Student: The target is a cysteine-rich CPCC domain-containing protein from Gammaproteobacteria, with this sequence: MKREQAINGLFVCPCCGYATLGEICNYEICGICFWEDDGQDDLETGECWGGPNYISLEEGRLNFLKIGVSDPKDKRCVRRPKESDINFSKYKISNGTVVRAENT

The starting binder is a nanobody of 121 residues: QVQLVESGGGVVQPGRSLRLSCAASGFIADVAKEGWYRQAPGKQRELVANIHVGTPLAYYADSVKGRFTISRDNSKNTMYLQMNSLKPEDTAVYYCAKVLLYEGPRGEKVWGQGTQVTVSS

Modelled complex:
């Protein structure tokens, strides 16, 4: 799966949808949600890969939407999004799962 | 200005052991996560093992489970990788990395320069 790149040259974090990563699938850490990019993306979000993220991508997305961090243990490790951050992939909770938000 | 330095790499025969160390120089902020990665020529970097500081959680790649052990010495701010029963497939440059917490932008990932491990018959 190809990773989206925002106009600022940064790649989209698969957990929070903000463009924060300088590379893809190279274990960079997102400063907004603290997800470490191990290559997980939309193909299979319900499986926990066991590390470096000890939760599934689905759980990480849910946590970000609810409390602003991928894993509650890392709450002190993140910064809030600011006006200059690009929220390229927008997510929402629908019927108990995380889906992309779309304009109709 | 934290710098990470790996040591303990070398050339060994299959079945032997090596112990890698990751020492930090300079001022050390709090560490949130730390781990070992490796990259063989022509291949993508892969996670070998990591630990989340402050919990007993540890991860090992399937290819190293039962053979490698990650640990740390909090008194020395040093992380280790014990590599037993080495195989030619373990040949790679091994990198340590730590995720540091600072007052400014949070969650800065710092990498070492790497140490070569070569397992040859």
């Amino acid at each position: 799966m190809k990773r989206e790149q925002a106009i600022n040259g940064l790649f989209v974090c698969p957990c929070c949808g903000y463009a924060t990563l300088g590379e893809i699938c190279n274990y960079e850490i997102c400063g907004i949600c603290f997800w470490e990019d191990d290559g997980q993306d939309d193909l299979e979000t319900g499986e926990c890969w066991g590390g470096p993220n000890y939760i599934s991508l689905e759980e990480g997305r849910l946590n970000f939407l609810k409390i602003g961090v991928s894993d509650p243990k890392d709450k002190r490790c993140v910064r809030r999004p600011k006006e200059s951050d690009i929220n390229f992939s927008k997510y929402k909770i629908s019927n108990g799962t995380v889906v992309r938000a779309e304009n109709t | 200005q934290v710098q990470l330095v790996e040591s303990g790499g070398g050339v060994v025969q299959p079945g032997r052991s090596l112990r890698l160390s990751c020492a930090a120089s300079g001022f050390i902020a709090d560490v949130a996560k730390e781990g070992w990665y490796r990259q063989a020529p022509g291949k993508q970097r892969e996670l070998v093992a990591n630990i989340h500081v402050g919990t007993p959680l540890a991860y090992y790649a399937d290819s190293v489970k039962g053979r490698f052990t990650i640990s740390r010495d909090n008194s020395k701010n040093t992380m280790y990788l014990q590599m037993n029963s080495l195989k030619p497939e373990d040949t790679a440059v091994y990198y340590c990395a730590k995720v540091l917490l600072y007052e400014g932008p949070r969650g800065e990932k710092v990498w070492g320069q790497g140490t070569q491990v070569t397992v040859s018959s």

Where do they meet?

Tutor: Every structure and outcome here is computed, and none has been checked by experiment. Numbering runs sequentially along each chain, without an antibody scheme.

The target offers strand residues Tyr27, Ile29, Phe34 and Glu36, a loop from Trp49 to Tyr54, and a partly helical stretch from Lys73 to Arg79. The binder's framework residues Tyr37, Leu47 and Trp111 gather around target Tyr27, while its Lys33 and Lys109 pair with target Glu36. CDR2 meets the Tyr54 loop, Lys73 and Asp74, and CDR3 covers Ile29, Phe34 and Cys77.

Student: The first step is Ala58Val, in CDR2. Does it make the nanobody a weaker binder?

Tutor: Not weaker; it is predicted to be stronger, and it becomes the current lead. Valine, like alanine, only grazes target Tyr54, although binder Asn50 now rests against that ring. The branched side chain may help settle CDR2, but its own contacts don't explain the gain.

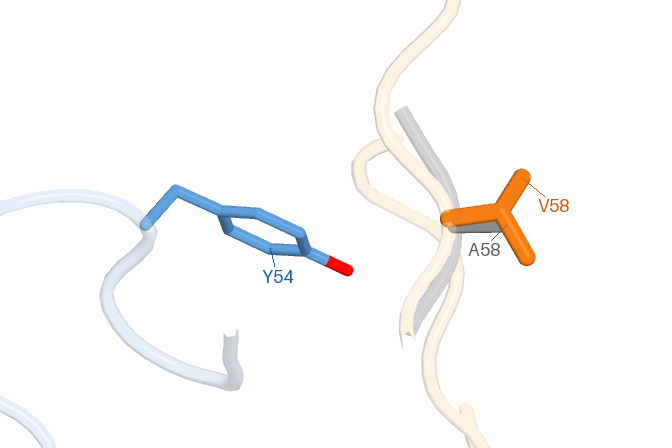
Ala58Val beside target Tyr54, with the old side chain in gray, the new one in orange and the target in blue. Throughout, dashed lines are the polar contacts of just the one model drawn; the text goes by what most predictions agree on, which may be fewer bonds.

Student: Does Lys109Val, in CDR3, retain less affinity than the current lead?

Tutor: Yes, far less is predicted, so lysine stays. Lys109 hydrogen-bonds to the backbone of target Tyr27, lies against Ile29 and forms a salt bridge with Glu36. Valine has neither the reach nor the charge for that combination. The variant can't be placed on the target with confidence, so its contacts are unknown.

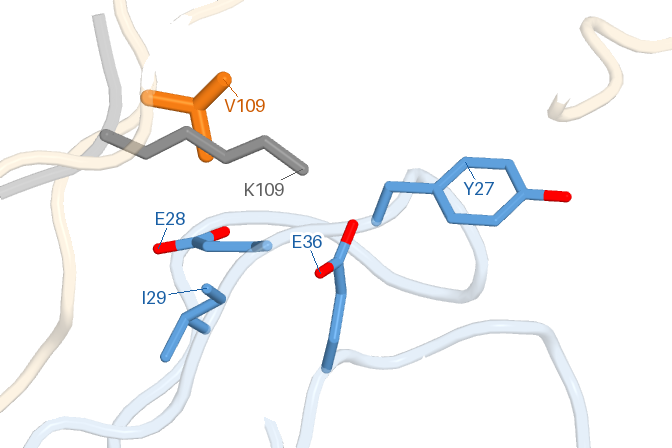
Lys109Val with target Tyr27, Glu28, Ile29 and Glu36.

Student: Do Asp30Glu and Ala32Ile, together in CDR1, enhance binding?

Tutor: Yes, predicted binding improves, and both join Val58 in the current lead. Asp30 hardly reaches target Arg76, whereas the longer glutamate forms a salt bridge with it. Ile32 keeps alanine's contact with target Phe34 and extends to Cys77, covering more nonpolar surface. Binder Leu101 also gains contact with Arg76, while Pro105 loses a backbone hydrogen bond to target Arg79. This step alone can't divide the credit between the mutations.

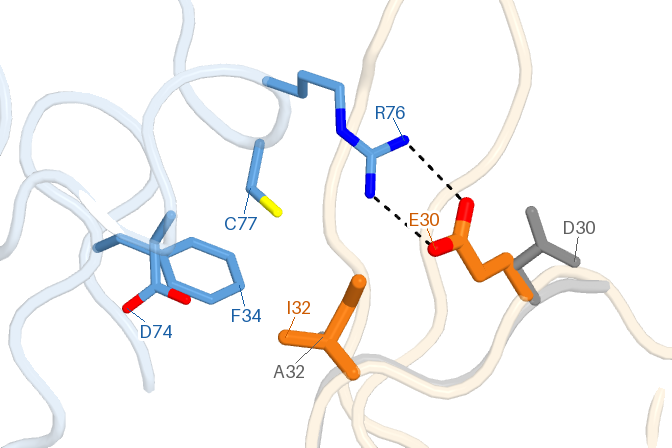
Asp30Glu and Ala32Ile with target Phe34, Asp74, Arg76 and Cys77.

Student: What is the prediction for complex formation with Val58Ile?

Tutor: It should be essentially unaffected, so valine stays. Either side chain just brushes target Tyr54, and the extra carbon finds nothing new to touch.

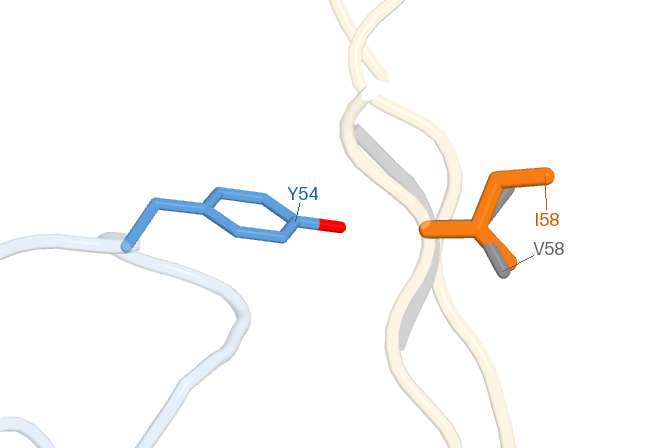
Val58Ile beside target Tyr54.

Student: How about Tyr59Phe in CDR2? Is it worth it?

Tutor: Not for binding, where little change is expected, and tyrosine remains. Both rings lie against target Gly50, Gly51 and Tyr54. Glycines leave the backbone open to a flat side chain, and the hydroxyl seems to add little.

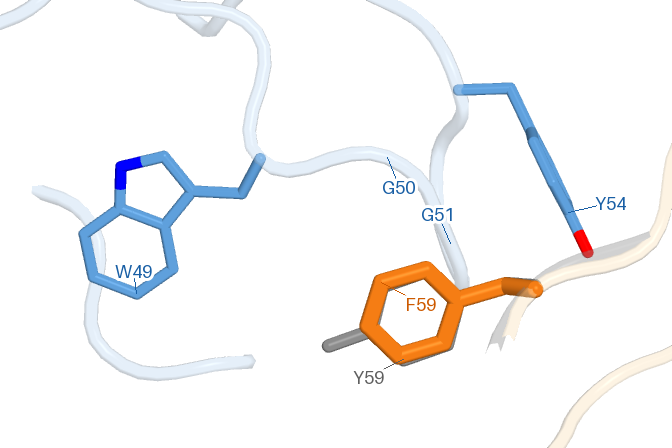
Tyr59Phe with target Trp49, Gly50, Gly51 and Tyr54.

Student: Would you class Glu30Asp with Leu101Phe as affinity-enhancing, affinity-reducing or neutral?

Tutor: Neutral, by prediction, and neither is kept. Here Asp30 manages the salt bridge with target Arg76, and Phe101 in CDR3 touches Arg76 and Cys77 as leucine does. Hydrogen bonds from binder Tyr37 to target Glu36 and from binder His52 to target Asp74 disappear, with no evident net cost.

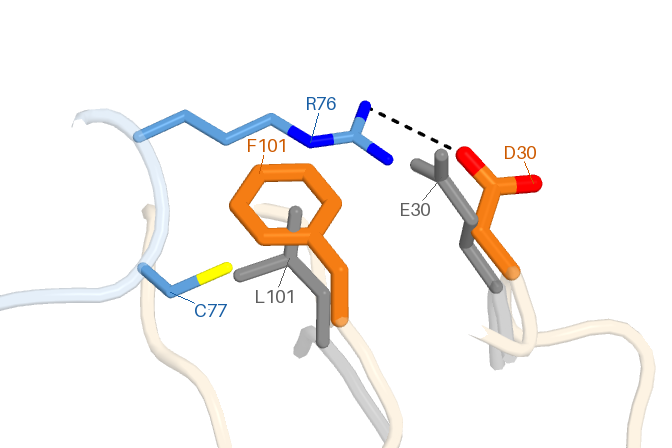
Glu30Asp and Leu101Phe with target Arg76 and Cys77.

Student: I wonder whether Tyr59His with Lys109Arg weakens binding.

Tutor: The pair is predicted to be about equivalent, so the current lead stands. His59 keeps the ring contacts and adds hydrogen bonds with the target's Gly51 backbone and, through its own backbone, Tyr54. Arg109 reproduces lysine's interactions with target Tyr27, Ile29 and Glu36, which suggests that either long, positive side chain fits. Binder Val99 loses touch with Ile29.

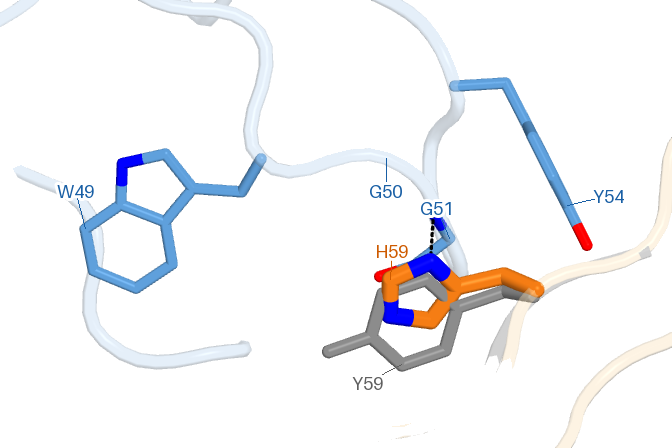
Tyr59His with target Trp49, Gly50, Gly51 and Tyr54.

Student: Does Pro105Val, in CDR3, give up any affinity?

Tutor: No, it retains about the same computed affinity, and it isn't carried forward. Proline rests on target Arg76, while valine has no stable contact. The neighbouring binder Arg106 now meets target Val78 and Arg79, which also brings two positive charges close. These changes may offset one another.

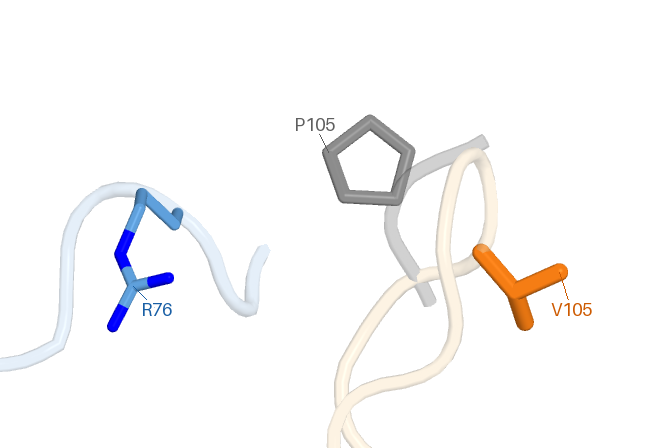
Pro105Val beside target Arg76.

Student: Does Ile32Arg enhance binding?

Tutor: No, it reduces predicted binding, and isoleucine stays. Arginine still touches target Cys77 and gains a salt bridge with Asp74 and a hydrogen bond to the Lys73 backbone, but it leaves Phe34 and sits near the positive Arg76. Binder Thr55 also replaces Leu57 against target Tyr54. Repulsion, and the cost of holding a charge beside a nonpolar patch, probably outweigh the new polar bonds.

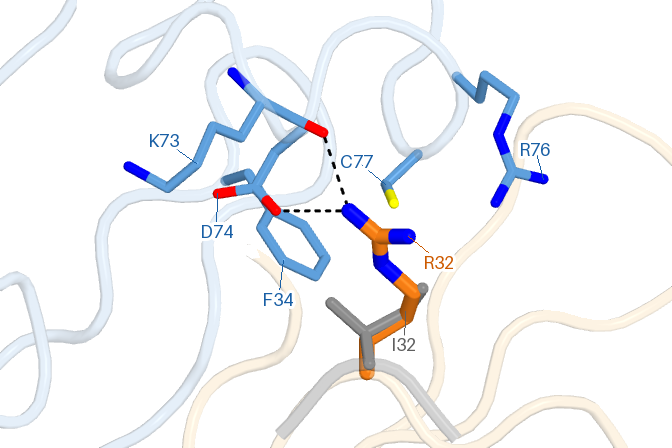
Ile32Arg with target Phe34, Lys73, Asp74, Arg76 and Cys77.

Student: What should Tyr59Arg with Leu101Phe do to complex formation?

Tutor: It is predicted to be disfavoured, so both are dropped. Arg59 hydrogen-bonds to the target's Gly51 backbone and still touches Tyr54, but no longer lies across the glycines. Phe101 keeps target Cys77 and loses Arg76. Binder Lys33, Asn50 and His52 also rearrange their contacts around target Pro52 and Tyr54. Since Phe101 is tolerated in the earlier pair, losing the ring at 59 is the likelier cause, though that mutation isn't isolated.

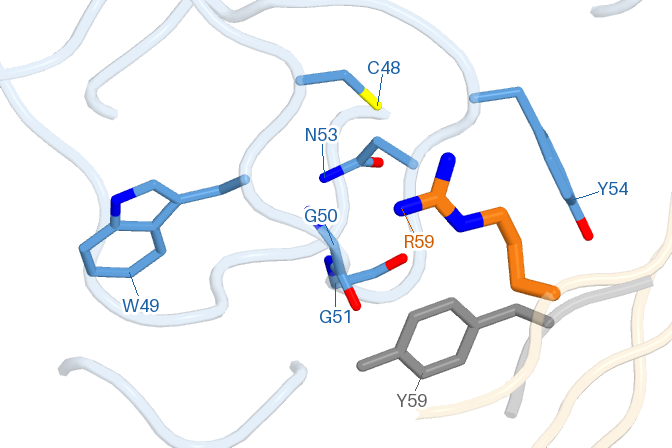
Tyr59Arg with target Trp49, Gly50, Gly51, Asn53 and Tyr54.

Student: Is Glu30Asp with His52Ala worth making?

Tutor: Not for binding; no real change is expected, and the current lead holds. Asp30 has no lasting hold on target Arg76 this time, and binder Ile32 slips off Cys77. In CDR2, Ala52 gives up histidine's contact with target Lys73 and its hydrogen bond to Asp74, touching Tyr54 instead. Those polar links appear dispensable.

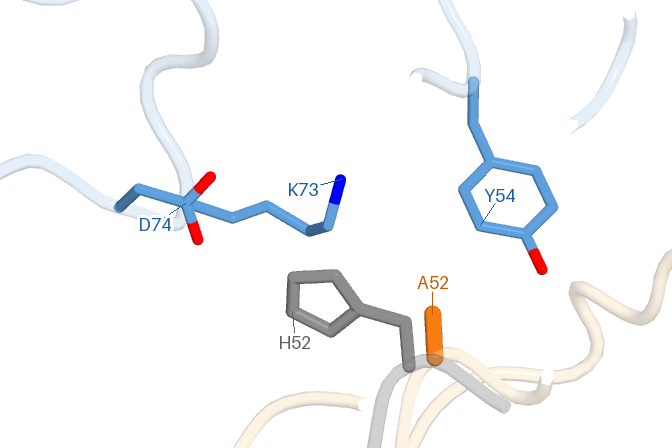
His52Ala with target Tyr54, Lys73 and Asp74.

Student: How would you classify Ile32Leu with Ile51Arg?

Tutor: Neutral in modelled affinity, so neither is adopted. Leu32 loses target Phe34 and only skims Cys77, while position 51 in CDR2 scarcely reaches Tyr54 with either side chain. The binder also loses the Glu30 salt bridge and the Tyr37 and His52 hydrogen bonds, though Lys109 gains packing against target Glu36. The contacts don't explain why these losses cost so little.

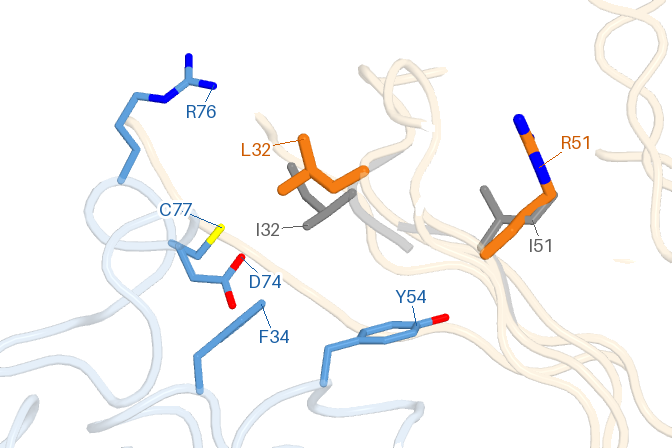
Ile32Leu and Ile51Arg with target Phe34, Tyr54, Asp74, Arg76 and Cys77.

Student: Does Gly107Ile, in CDR3, improve binding?

Tutor: Yes, it enhances predicted binding and enters the current lead, alongside Glu30, Ile32 and Val58. Glycine offers a hydrogen bond between its backbone and that of target Cys77. Isoleucine trades this for packing against Ile29, Phe34 and Cys77, and burying that hydrophobic patch plausibly supplies the gain. Binder Lys33, Leu57 and Pro105 also pick up target Phe34, Lys73 and Cys77 respectively, while Leu101 lets go of Arg76.

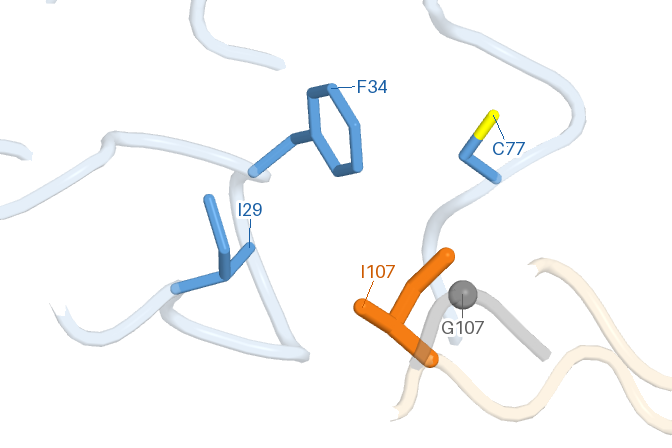
Gly107Ile with target Ile29, Phe34 and Cys77.

Student: How is complex formation expected to respond to Val99Glu with Leu101Ile?

Tutor: It is predicted to be disfavoured, and neither CDR3 mutation is kept. Val99 touches target Ile29 and Phe34; glutamate keeps only Ile29 and brings a negative charge near Glu36. Ile101 meets target Cys77 just as leucine does. Binder Lys33 loses Phe34, and Asn50 loses contacts with the Tyr54 loop. The misplaced acid is my main suspect, although the pair doesn't prove it.

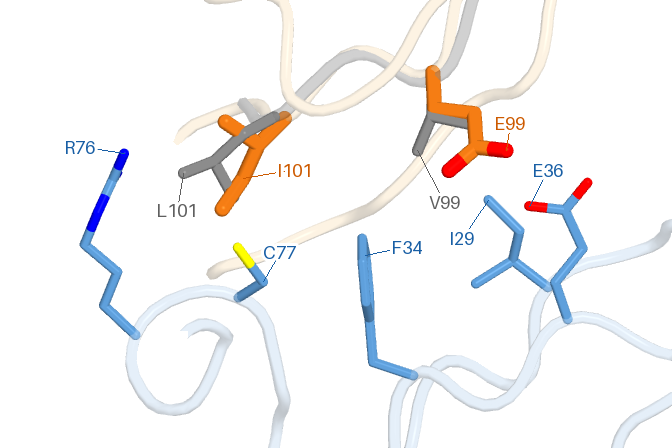
Val99Glu and Leu101Ile with target Ile29, Phe34, Glu36, Arg76 and Cys77.

Student: What about Tyr59Lys with Ile107Tyr? Worth it?

Tutor: Probably not; binding is predicted to fall sharply, so the current lead stays. Lys59 keeps tyrosine's packing partners and adds hydrogen bonds to the target backbone at Trp49, Gly51 and Asn53. Tyr107 bonds to the backbone of target Ile29 and touches Ile29, Gly31 and Phe34, but leaves Cys77. Binder Arg45 and His52 gain contacts, whereas Lys33 loses target Phe34 and its bond to Pro52, and Leu47 no longer packs against target Tyr27. A bulky ring at 107, a flexible charge at 59, or both may shift the fit. Extra hydrogen bonds are no guarantee of a better interface.

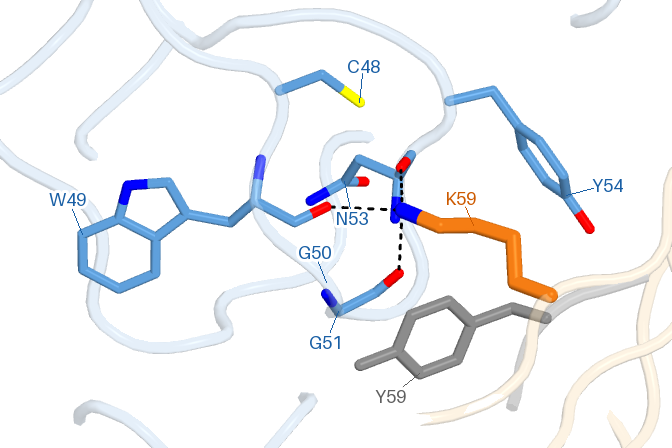
Tyr59Lys with target Trp49, Gly50, Gly51, Asn53 and Tyr54.

Student: Which class does Glu30Asp fall into on its own?

Tutor: Its predicted effect on affinity is neutral, and glutamate remains. Both acids form the salt bridge with target Arg76, and binder Leu101 regains contact with that arginine. This hints that Ile32 matters more in the earlier CDR1 gain, though the surrounding design differs now.

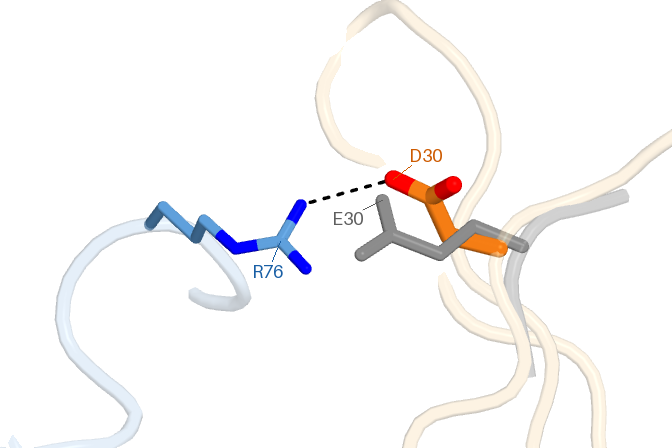
Glu30Asp beside target Arg76.

Student: Might Lys109Asn make this a weaker binder?

Tutor: Yes, it is modelled as weaker, so lysine is retained. Asparagine preserves the hydrogen bond to the target's Tyr27 backbone but loses the Ile29 packing and the Glu36 salt bridge. Taken with valine and arginine, that suggests this position needs length and positive charge, with the hydrogen bond doing only part of the job.

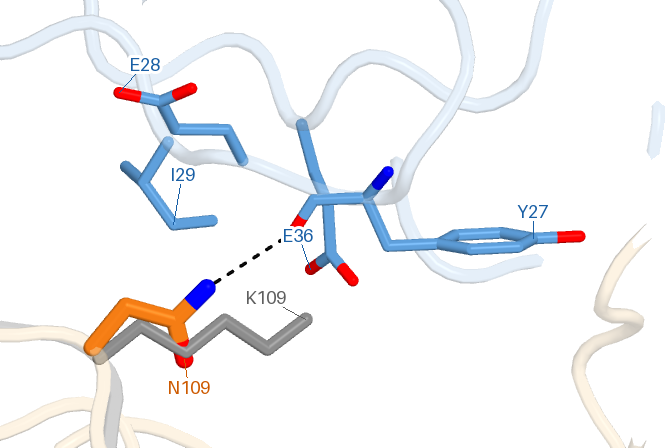
Lys109Asn with target Tyr27, Glu28, Ile29 and Glu36.

Student: Does Glu30Lys hold less affinity than the current lead?

Tutor: No, about the same is predicted, and the mutation isn't taken up. The salt bridge with target Arg76 goes, and lysine finds no steady partner. It can presumably turn toward solvent, and the bridge seems to contribute little.

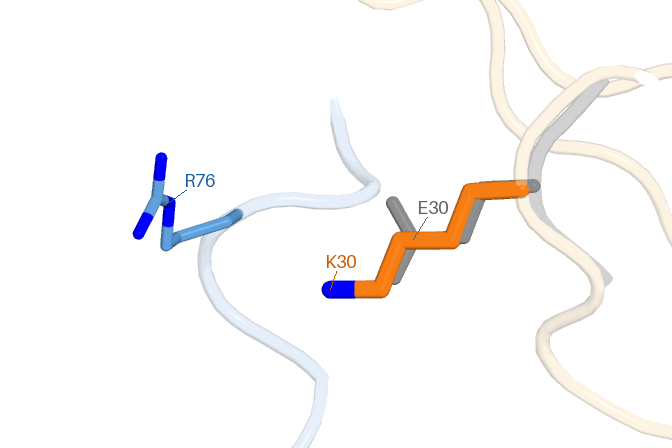
Glu30Lys beside target Arg76.

Student: Which design comes out best overall?

Tutor: The one carrying Asp30Glu, Ala32Ile, Ala58Val and Gly107Ile. Its predicted binding is far better than the start's, and its interface is modelled with confidence. Its sequence is: QVQLVESGGGVVQPGRSLRLSCAASGFIAEVIKEGWYRQAPGKQRELVANIHVGTPLVYYADSVKGRFTISRDNSKNTMYLQMNSLKPEDTAVYYCAKVLLYEGPRIEKVWGQGTQVTVSS

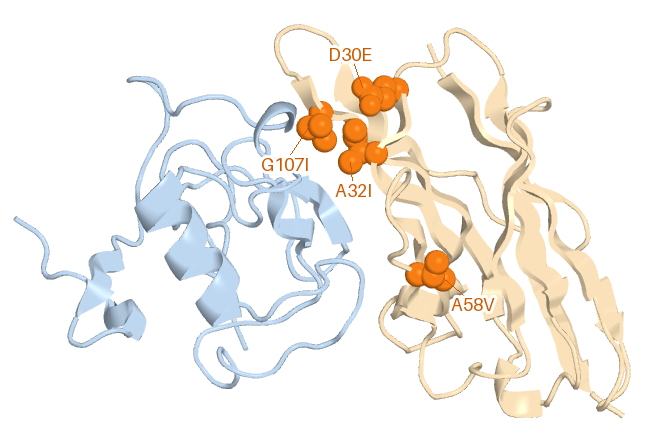
The whole final complex, with the target in pale blue, the binder in pale orange and the side chains that differ from the start as orange spheres.

Student: So what does this target want from a binder?

Tutor: The predictions favour hydrophobic cover over target Ile29, Phe34 and Cys77, supplied by binder Ile32, Val99, Leu101 and Ile107, with the clearest evidence for Ile107. They also favour a long, positive side chain at binder position 109, lysine or apparently arginine, joining Lys33 at target Glu36. At binder 59 they favour a flat ring against the target's glycines, and at 58 valine or isoleucine. Binder Tyr37, Leu47 and Trp111 surround target Tyr27, and Asn50 holds the Tyr54 loop, though these, like Lys33, are never varied. Binder positions 30, 52 and 105 look tolerant.

They argue against a short, uncharged residue at 109 and against arginine at 32. Less certainly, because the mutations come in pairs, they disfavour an acid at 99, a long positive side chain at 59 and tyrosine at 107. Overall, they favour covering the nonpolar patch and keeping Glu36 paired over adding polar contacts around them.